# Minibinder changes against a DUF5071 domain-containing protein

This site on a DUF5071 domain-containing protein from Bacillales poses a mixed chemical problem. Its helices set acidic side chains among aromatic rings, while nearby loops offer polar groups and a lysine. A binder must cover the rings and give the polar groups new partners for the water they lose.

Target sequence: MDVRELIPEHKSDFERIEKLKNRDIESIRPIIPELMQWLQDSNWPIAFDVREILLPFNKDLLPHIRYVLNTSDGEWKYFLLTDFVSQLPKETIAELEHELIQITSNPSESDKYSEVDEAAQHILNSLYG

Starting binder, 63 residues: MEYSRAQLRRWIFRSEDPELRELLERYRSGRDPEAAEIFDSGFSGESAPLIARAAREDARRRR

Each mutant is made from and compared with the template, meaning the best design so far. All structures and outcomes here are computed predictions about the interface, not measurements.

## Gln7→Arg

The predicted consequence of Gln7→Arg for complex formation is essentially nil. Gln7, in the binder's first helix, hydrogen-bonds to target Tyr113 and rests against it. Arginine keeps the packing without the bond, which suggests that the bond is dispensable. The template keeps glutamine.

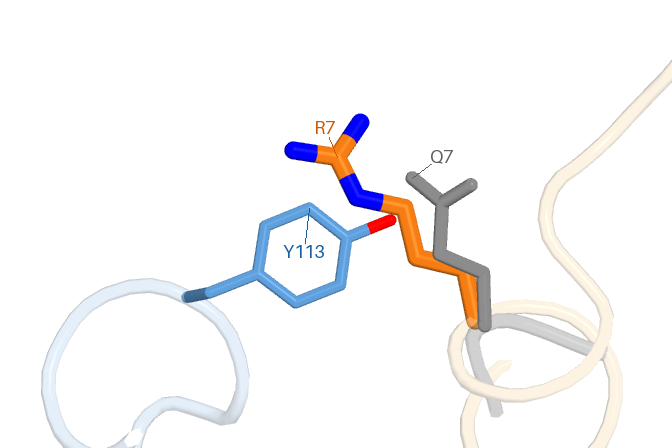
Gln7→Arg beside target Tyr113, with the old side chain in gray, the new one in orange and the target's residues in blue. Throughout, dashed lines are the polar contacts of just the one model drawn; the discussion ignores those that don't recur across predictions.

## Arg9→Tyr

The Arg9→Tyr change seems to hurt predicted binding badly. From helix 1, Arg9 hydrogen-bonds to the backbone of target Gln40 and lies against Asp41, Glu75 and Phe79, while its own backbone bonds to target Asn43. The mutant cannot be placed reliably on the target and is dropped. A rigid, neutral ring probably cannot replace a flexible cation between acidic groups.

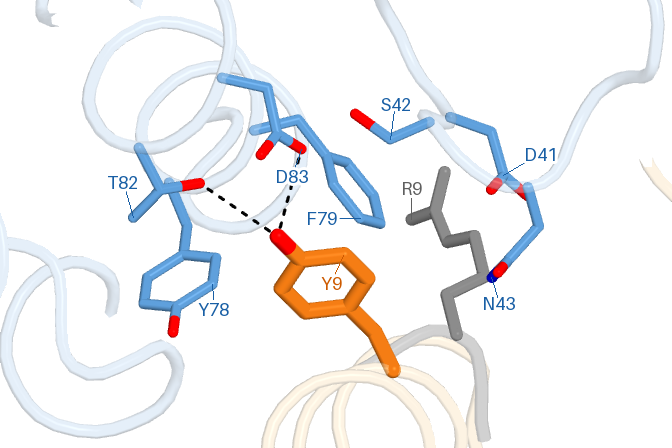
Arg9→Tyr among target Asp41, Asn43, Tyr78 and Phe79.

## Asp40→Trp

Once Asp40→Trp is made, the binder is expected to grip far more loosely than the template does. Asp40, in helix 3, forms a salt bridge with target Lys11. Tryptophan removes the charge and adds bulk, either of which could explain why no dependable complex emerges. Aspartate stays.

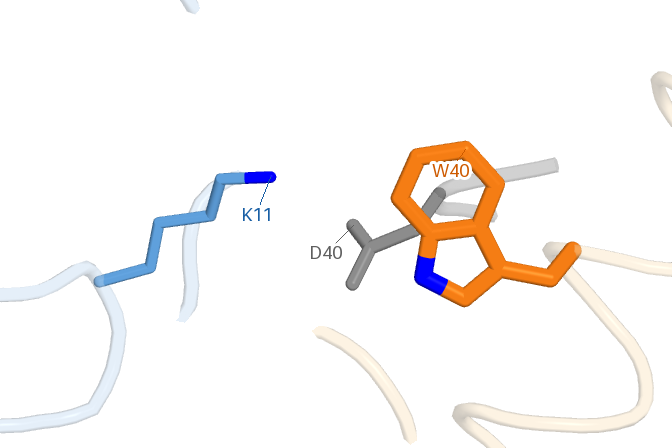
Asp40→Trp near target Lys11, with the mutant laid onto the earlier design's pose.

## Ala48→Gly

Per the model, Ala48→Gly probably boosts affinity. Neither residue at this helix 4 position touches the target steadily. Elsewhere, binder Arg10 gains packing against target Glu115, binder Arg9 loses it against target Asp41 and Phe79, and binder Ile12 leaves target Asn43. These contacts do not readily explain the gain. The mutant becomes the template.

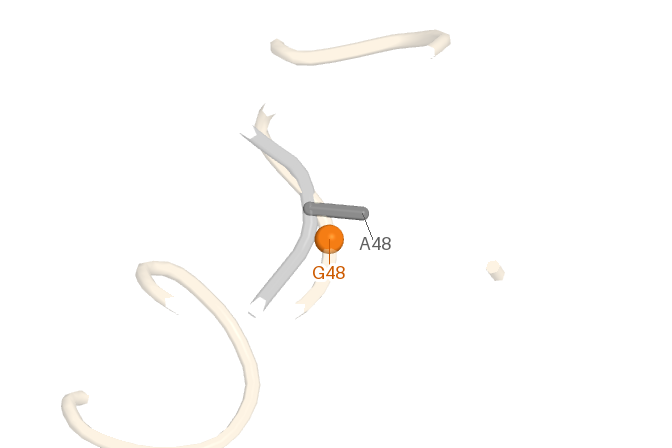
Ala48→Gly, with the old binder laid onto the new pose and no target residue near enough to draw.

## Arg10→Gln

Where Arg10→Gln is made, predicted affinity falls steeply. Arg10 reaches from helix 1 along target Tyr78 and Ser114, forms salt bridges with Glu75 and Glu115, and bonds to the backbone of Tyr113. Glutamine still hydrogen-bonds to target Glu75 and the Ser114 backbone, but cannot pair charges.

Binder Arg14 also loses its bond to target Tyr78, and binder Arg62 its bridge to target Glu118, although binder Arg9 and Ile12 regain their packing. This acidic patch appears to need a cation, and the template keeps Arg10.

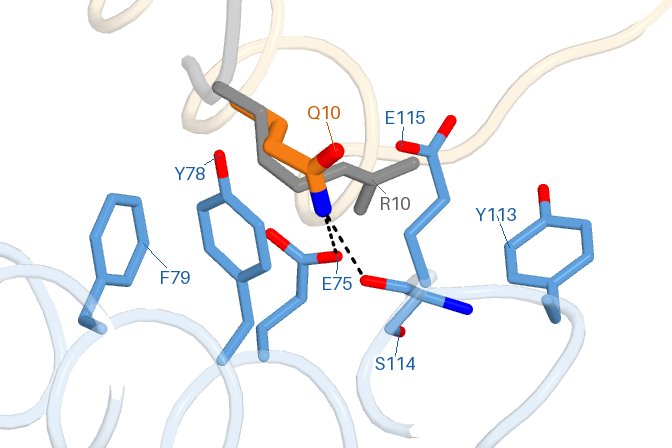
Arg10→Gln among target Glu75, Tyr78, Ser114 and Glu115.

## Met1→Arg, Trp11→Arg and Phe13→Tyr

For Met1→Arg, Trp11→Arg and Phe13→Tyr together, the computed result is a large loss of binding. Met1, at the binder's terminus, and Trp11, in helix 1, have no lasting target contact, whereas Phe13 sits against target Ser42, Asn43, Phe79 and Asp83. The mutant has no trustworthy bound arrangement. The added hydroxyl may crowd the site, or losing tryptophan may unsettle the fold, but the effects cannot be separated. None of the changes is kept.

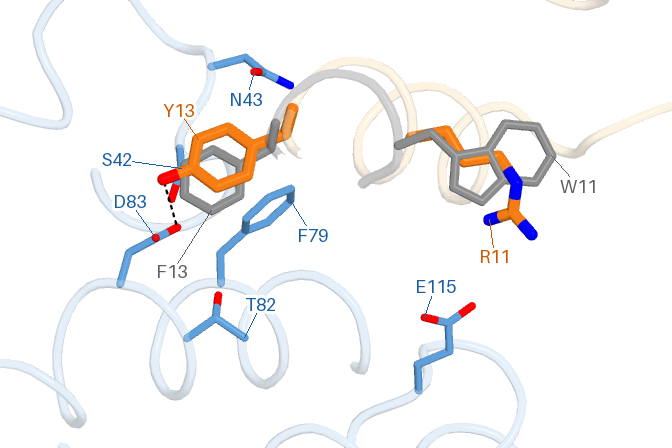
Phe13→Tyr and Trp11→Arg with target Ser42, Phe79, Asp83 and Glu115.

## Phe13→Ser

The Phe13→Ser change seems to do little to predicted binding. Serine only grazes target Asn43, Phe79 and Asp83, where the helix 1 ring made fuller contact, and binder Arg62 loses its bridge to target Glu118. The contacts do not show why this is tolerated. The template retains phenylalanine.

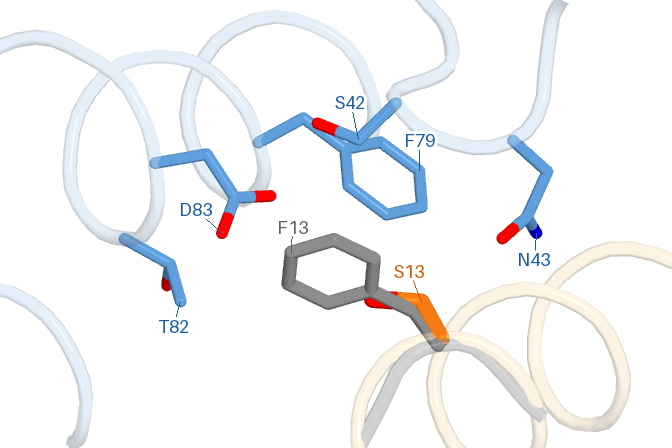
Phe13→Ser facing target Ser42, Asn43, Phe79 and Asp83.

## Arg14→His, Asp40→Glu and Arg62→Val

With Arg14→His, Asp40→Glu and Arg62→Val in place, the binder is predicted to hold on more loosely than the template. His14, in helix 1, keeps the hydrogen bond to target Tyr78 but loses the bridge to Glu115. Val62, in helix 4, gives up bridges to target Glu115 and Glu118. Glu40 still pairs with target Lys11, and binder Arg10 gains contact with target Phe79.

Less positive charge facing the glutamates is the likeliest cause, though no change is tested alone. The template stands.

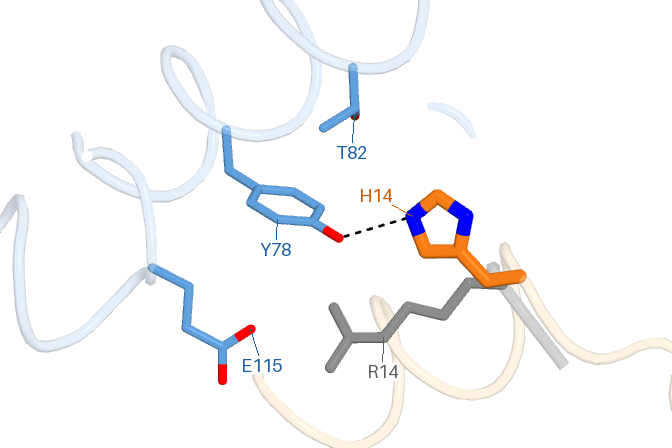
Arg14→His near target Tyr78, Thr82 and Glu115.

## Arg28→Met

According to the model, Arg28→Met probably lowers affinity sharply. Arg28, in helix 2, hydrogen-bonds to the backbone of target Ser42 and leans on Pro45. Methionine is also long but cannot donate that bond, which may be why no convincing complex is found. Arginine is retained.

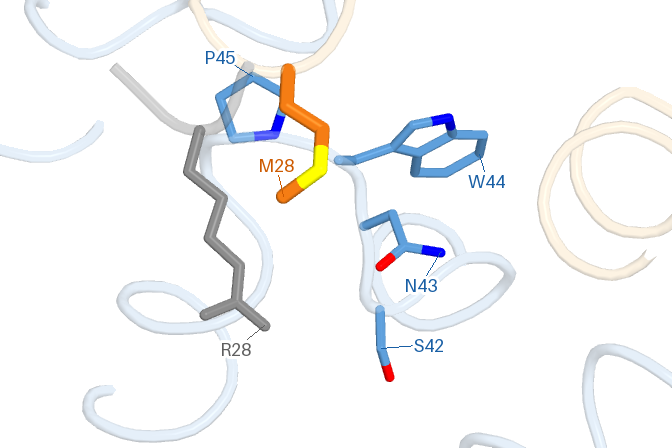
Arg28→Met beside target Ser42, Asn43, Trp44 and Pro45.

## Ile12→Val, Ala36→Asp and Phe39→Tyr

Where Ile12→Val, Ala36→Asp and Phe39→Tyr are made, modelled affinity climbs. In helix 3, Tyr39 preserves phenylalanine's packing against target Asn43 and adds hydrogen bonds to Asp41 and Asn43. Asp36 in the same helix brushes target Lys11, and Val12 in helix 1 brushes target Asn43, where neither predecessor had a steady contact.

Binder Arg9 again meets target Asp41 and Phe79, and binder Tyr27 meets target Lys11, while binder Arg28 leaves target Pro45. The new hydroxyl plausibly contributes, but the credit belongs to the set. All three changes enter the template.

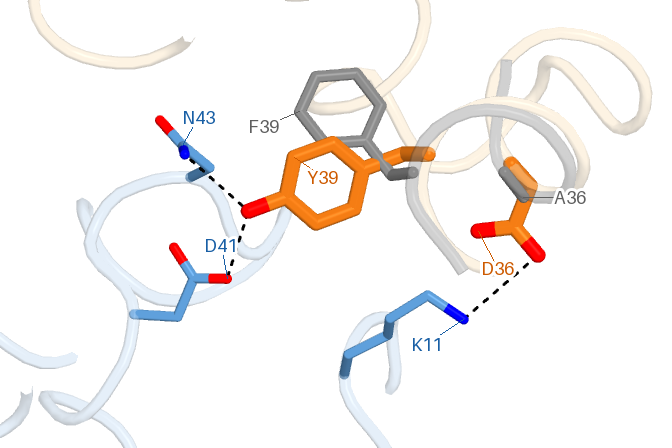
Phe39→Tyr and Ala36→Asp with target Lys11, Asp41 and Asn43.

## Arg9→Lys, Leu24→Thr and Asp58→Glu

The predicted consequence of Arg9→Lys, Leu24→Thr and Asp58→Glu is a heavy loss of binding. In the template, Arg9 forms a salt bridge with target Asp41 and touches Phe79. Leu24, in helix 2, covers target Asn43, and Asp58, in helix 4, lies near the like charge of target Glu115.

The mutant's placement is too uncertain to read contacts from, and it is dropped. Lysine keeps the charge without arginine's flat, bond-rich tip, and threonine offers less surface than leucine, but no single change can be blamed.

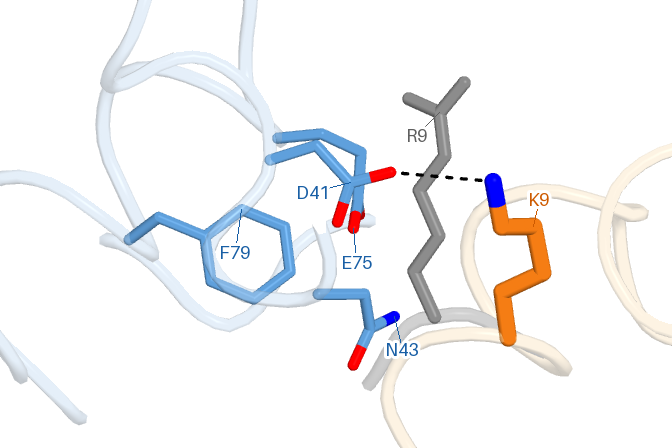
Arg9→Lys among target Asp41, Asn43, Glu75 and Phe79.

## Phe13→Ser on the current template

Here the Phe13→Ser change seems to hurt predicted binding greatly. The ring contacts target Ser42, Phe79 and Asp83, whereas serine keeps only Phe79. A hydrogen bond gained between binder Gln7 and target Tyr113 does not compensate, so Phe13 stays.

The same change is about neutral before Val12, Asp36 and Tyr39 enter the binder. Those residues may favor a fit that relies more on the ring, so tolerance on one template need not transfer to another.

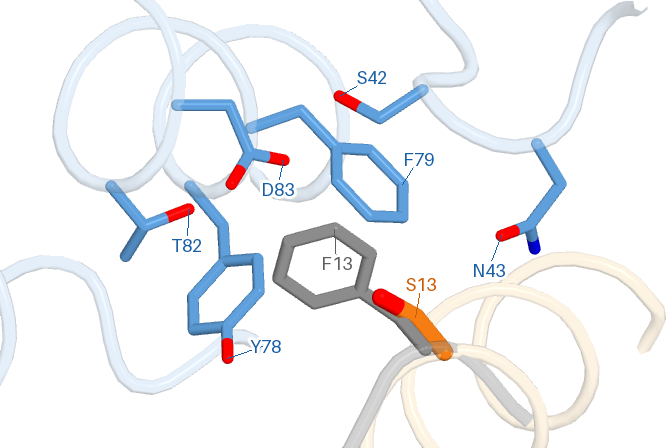
Phe13→Ser with target Ser42, Tyr78, Phe79 and Asp83.

## Arg9→Tyr, Val12→Asp and Asp58→Glu

Once Arg9→Tyr, Val12→Asp and Asp58→Glu are made, the expected grip is far weaker than the template's. No reliable binding geometry results. Tyrosine cannot form arginine's bridge to target Asp41, Asp12 puts a charge where valine skims target Asn43, and Glu58 keeps an acid at the position near target Glu115. Arg9→Tyr alone is very damaging in the starting design and may suffice here. The set is discarded.

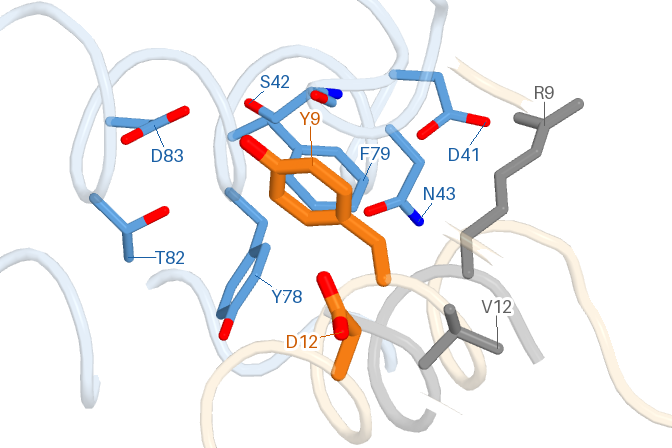
Arg9→Tyr and Val12→Asp near target Asp41, Asn43 and Phe79, with the mutant laid onto the earlier design's pose.

## Tyr39→His

Per the model, Tyr39→His probably cuts affinity severely. Tyrosine bonds to target Asp41 and Asn43, while the histidine mutant finds no well-defined position on the target. Histidine can form hydrogen bonds too, but it is shorter and may not reach these partners. The template keeps Tyr39.

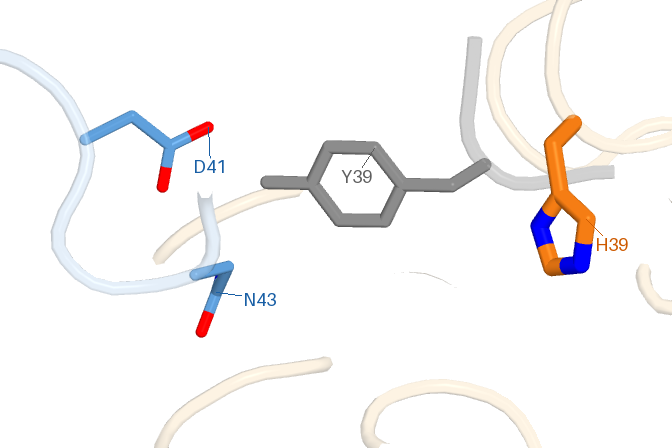
Tyr39→His beside target Asp41 and Asn43, with the mutant laid onto the earlier design's pose.

## Gln7→Trp, Arg28→Tyr and Asp40→Tyr

With Gln7→Trp, Arg28→Tyr and Asp40→Tyr, computed affinity plunges. In the template, Gln7 hardly reaches target Tyr113, but Arg28 bonds to the backbone of target Ser42 and Asp40 pairs with target Lys11. The mutant yields no credible complex and is set aside. This agrees with the single changes at binder positions 28 and 40, and leaves the effect of Trp7 unknown.

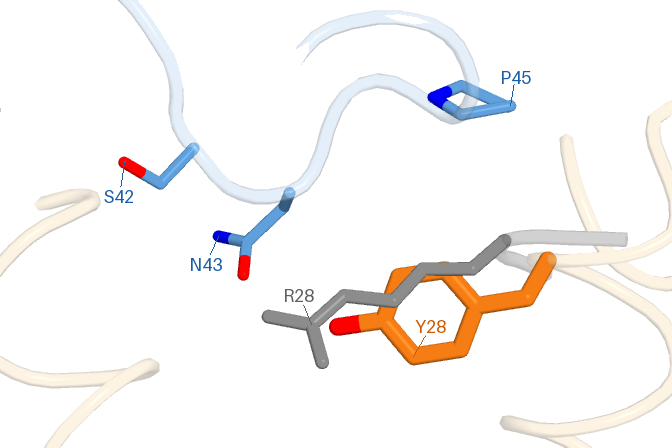
Arg28→Tyr near target Ser42, Asn43 and Pro45.

## Leu8→Ala

For Leu8→Ala, the predicted effect on complex formation is a gain. Neither side chain at this helix 1 position has a persistent target contact. Binder Tyr27 gains a hydrogen bond to target Lys11, and binder Asp58 no longer sits close to target Glu115, although binder Arg9 loses packing against target Asp41 and Phe79. The smaller residue may let the helices settle differently. The change is carried forward.

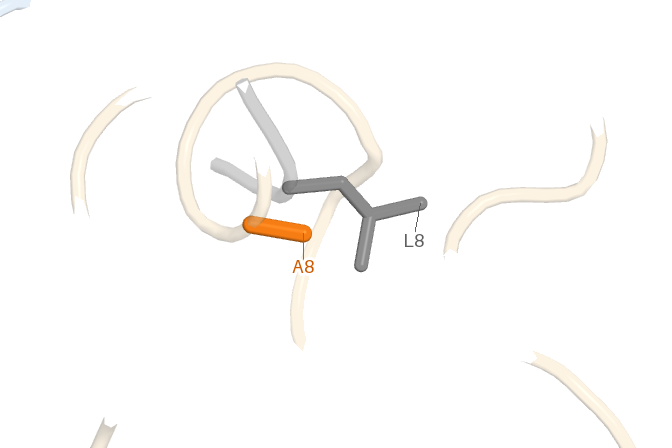
Leu8→Ala, with no target residue close enough to draw.

## The resulting design

The best design carries Leu8→Ala, Ile12→Val, Ala36→Asp, Phe39→Tyr and Ala48→Gly. It is predicted to bind far better than the start, and its interface is modelled with confidence.

Final sequence: MEYSRAQARRWVFRSEDPELRELLERYRSGRDPEADEIYDSGFSGESGPLIARAAREDARRRR

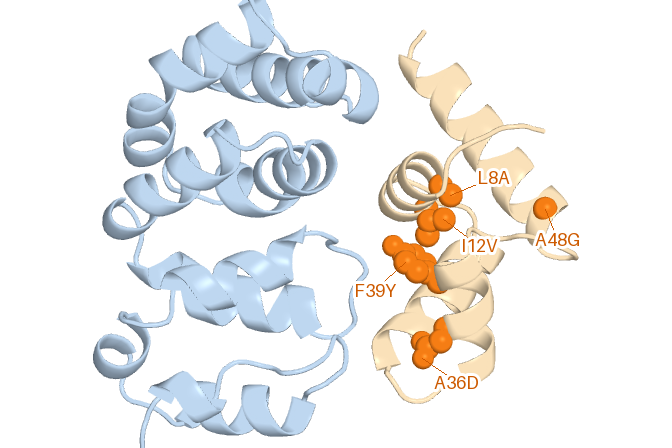
The whole final complex, with the target pale blue, the binder pale orange and side chains that differ from the start as orange spheres.

## What this target wants

The predictions favor arginines facing the target's acids: binder Arg9 at Asp41, Arg10 between Glu75 and Glu115, and probably Arg14 and Arg62 around Glu115 and Glu118. Target Lys11 calls for the opposite charge, supplied by binder Asp40 and, in the final design, Asp36.

Along the target's Asp41 to Pro45 loop, they favor long hydrogen-bond donors, binder Arg28 and Tyr39, with Leu24 and Tyr27 packed alongside. Binder position 13 is best left as phenylalanine against target Phe79. Smaller residues at binder positions 8 and 48 are favored too, apparently indirectly.

The changes to avoid, as modelled, are those that neutralize the charged contacts, replace them with aromatic rings, or shorten the binder's Tyr39 or, in the later template, Phe13.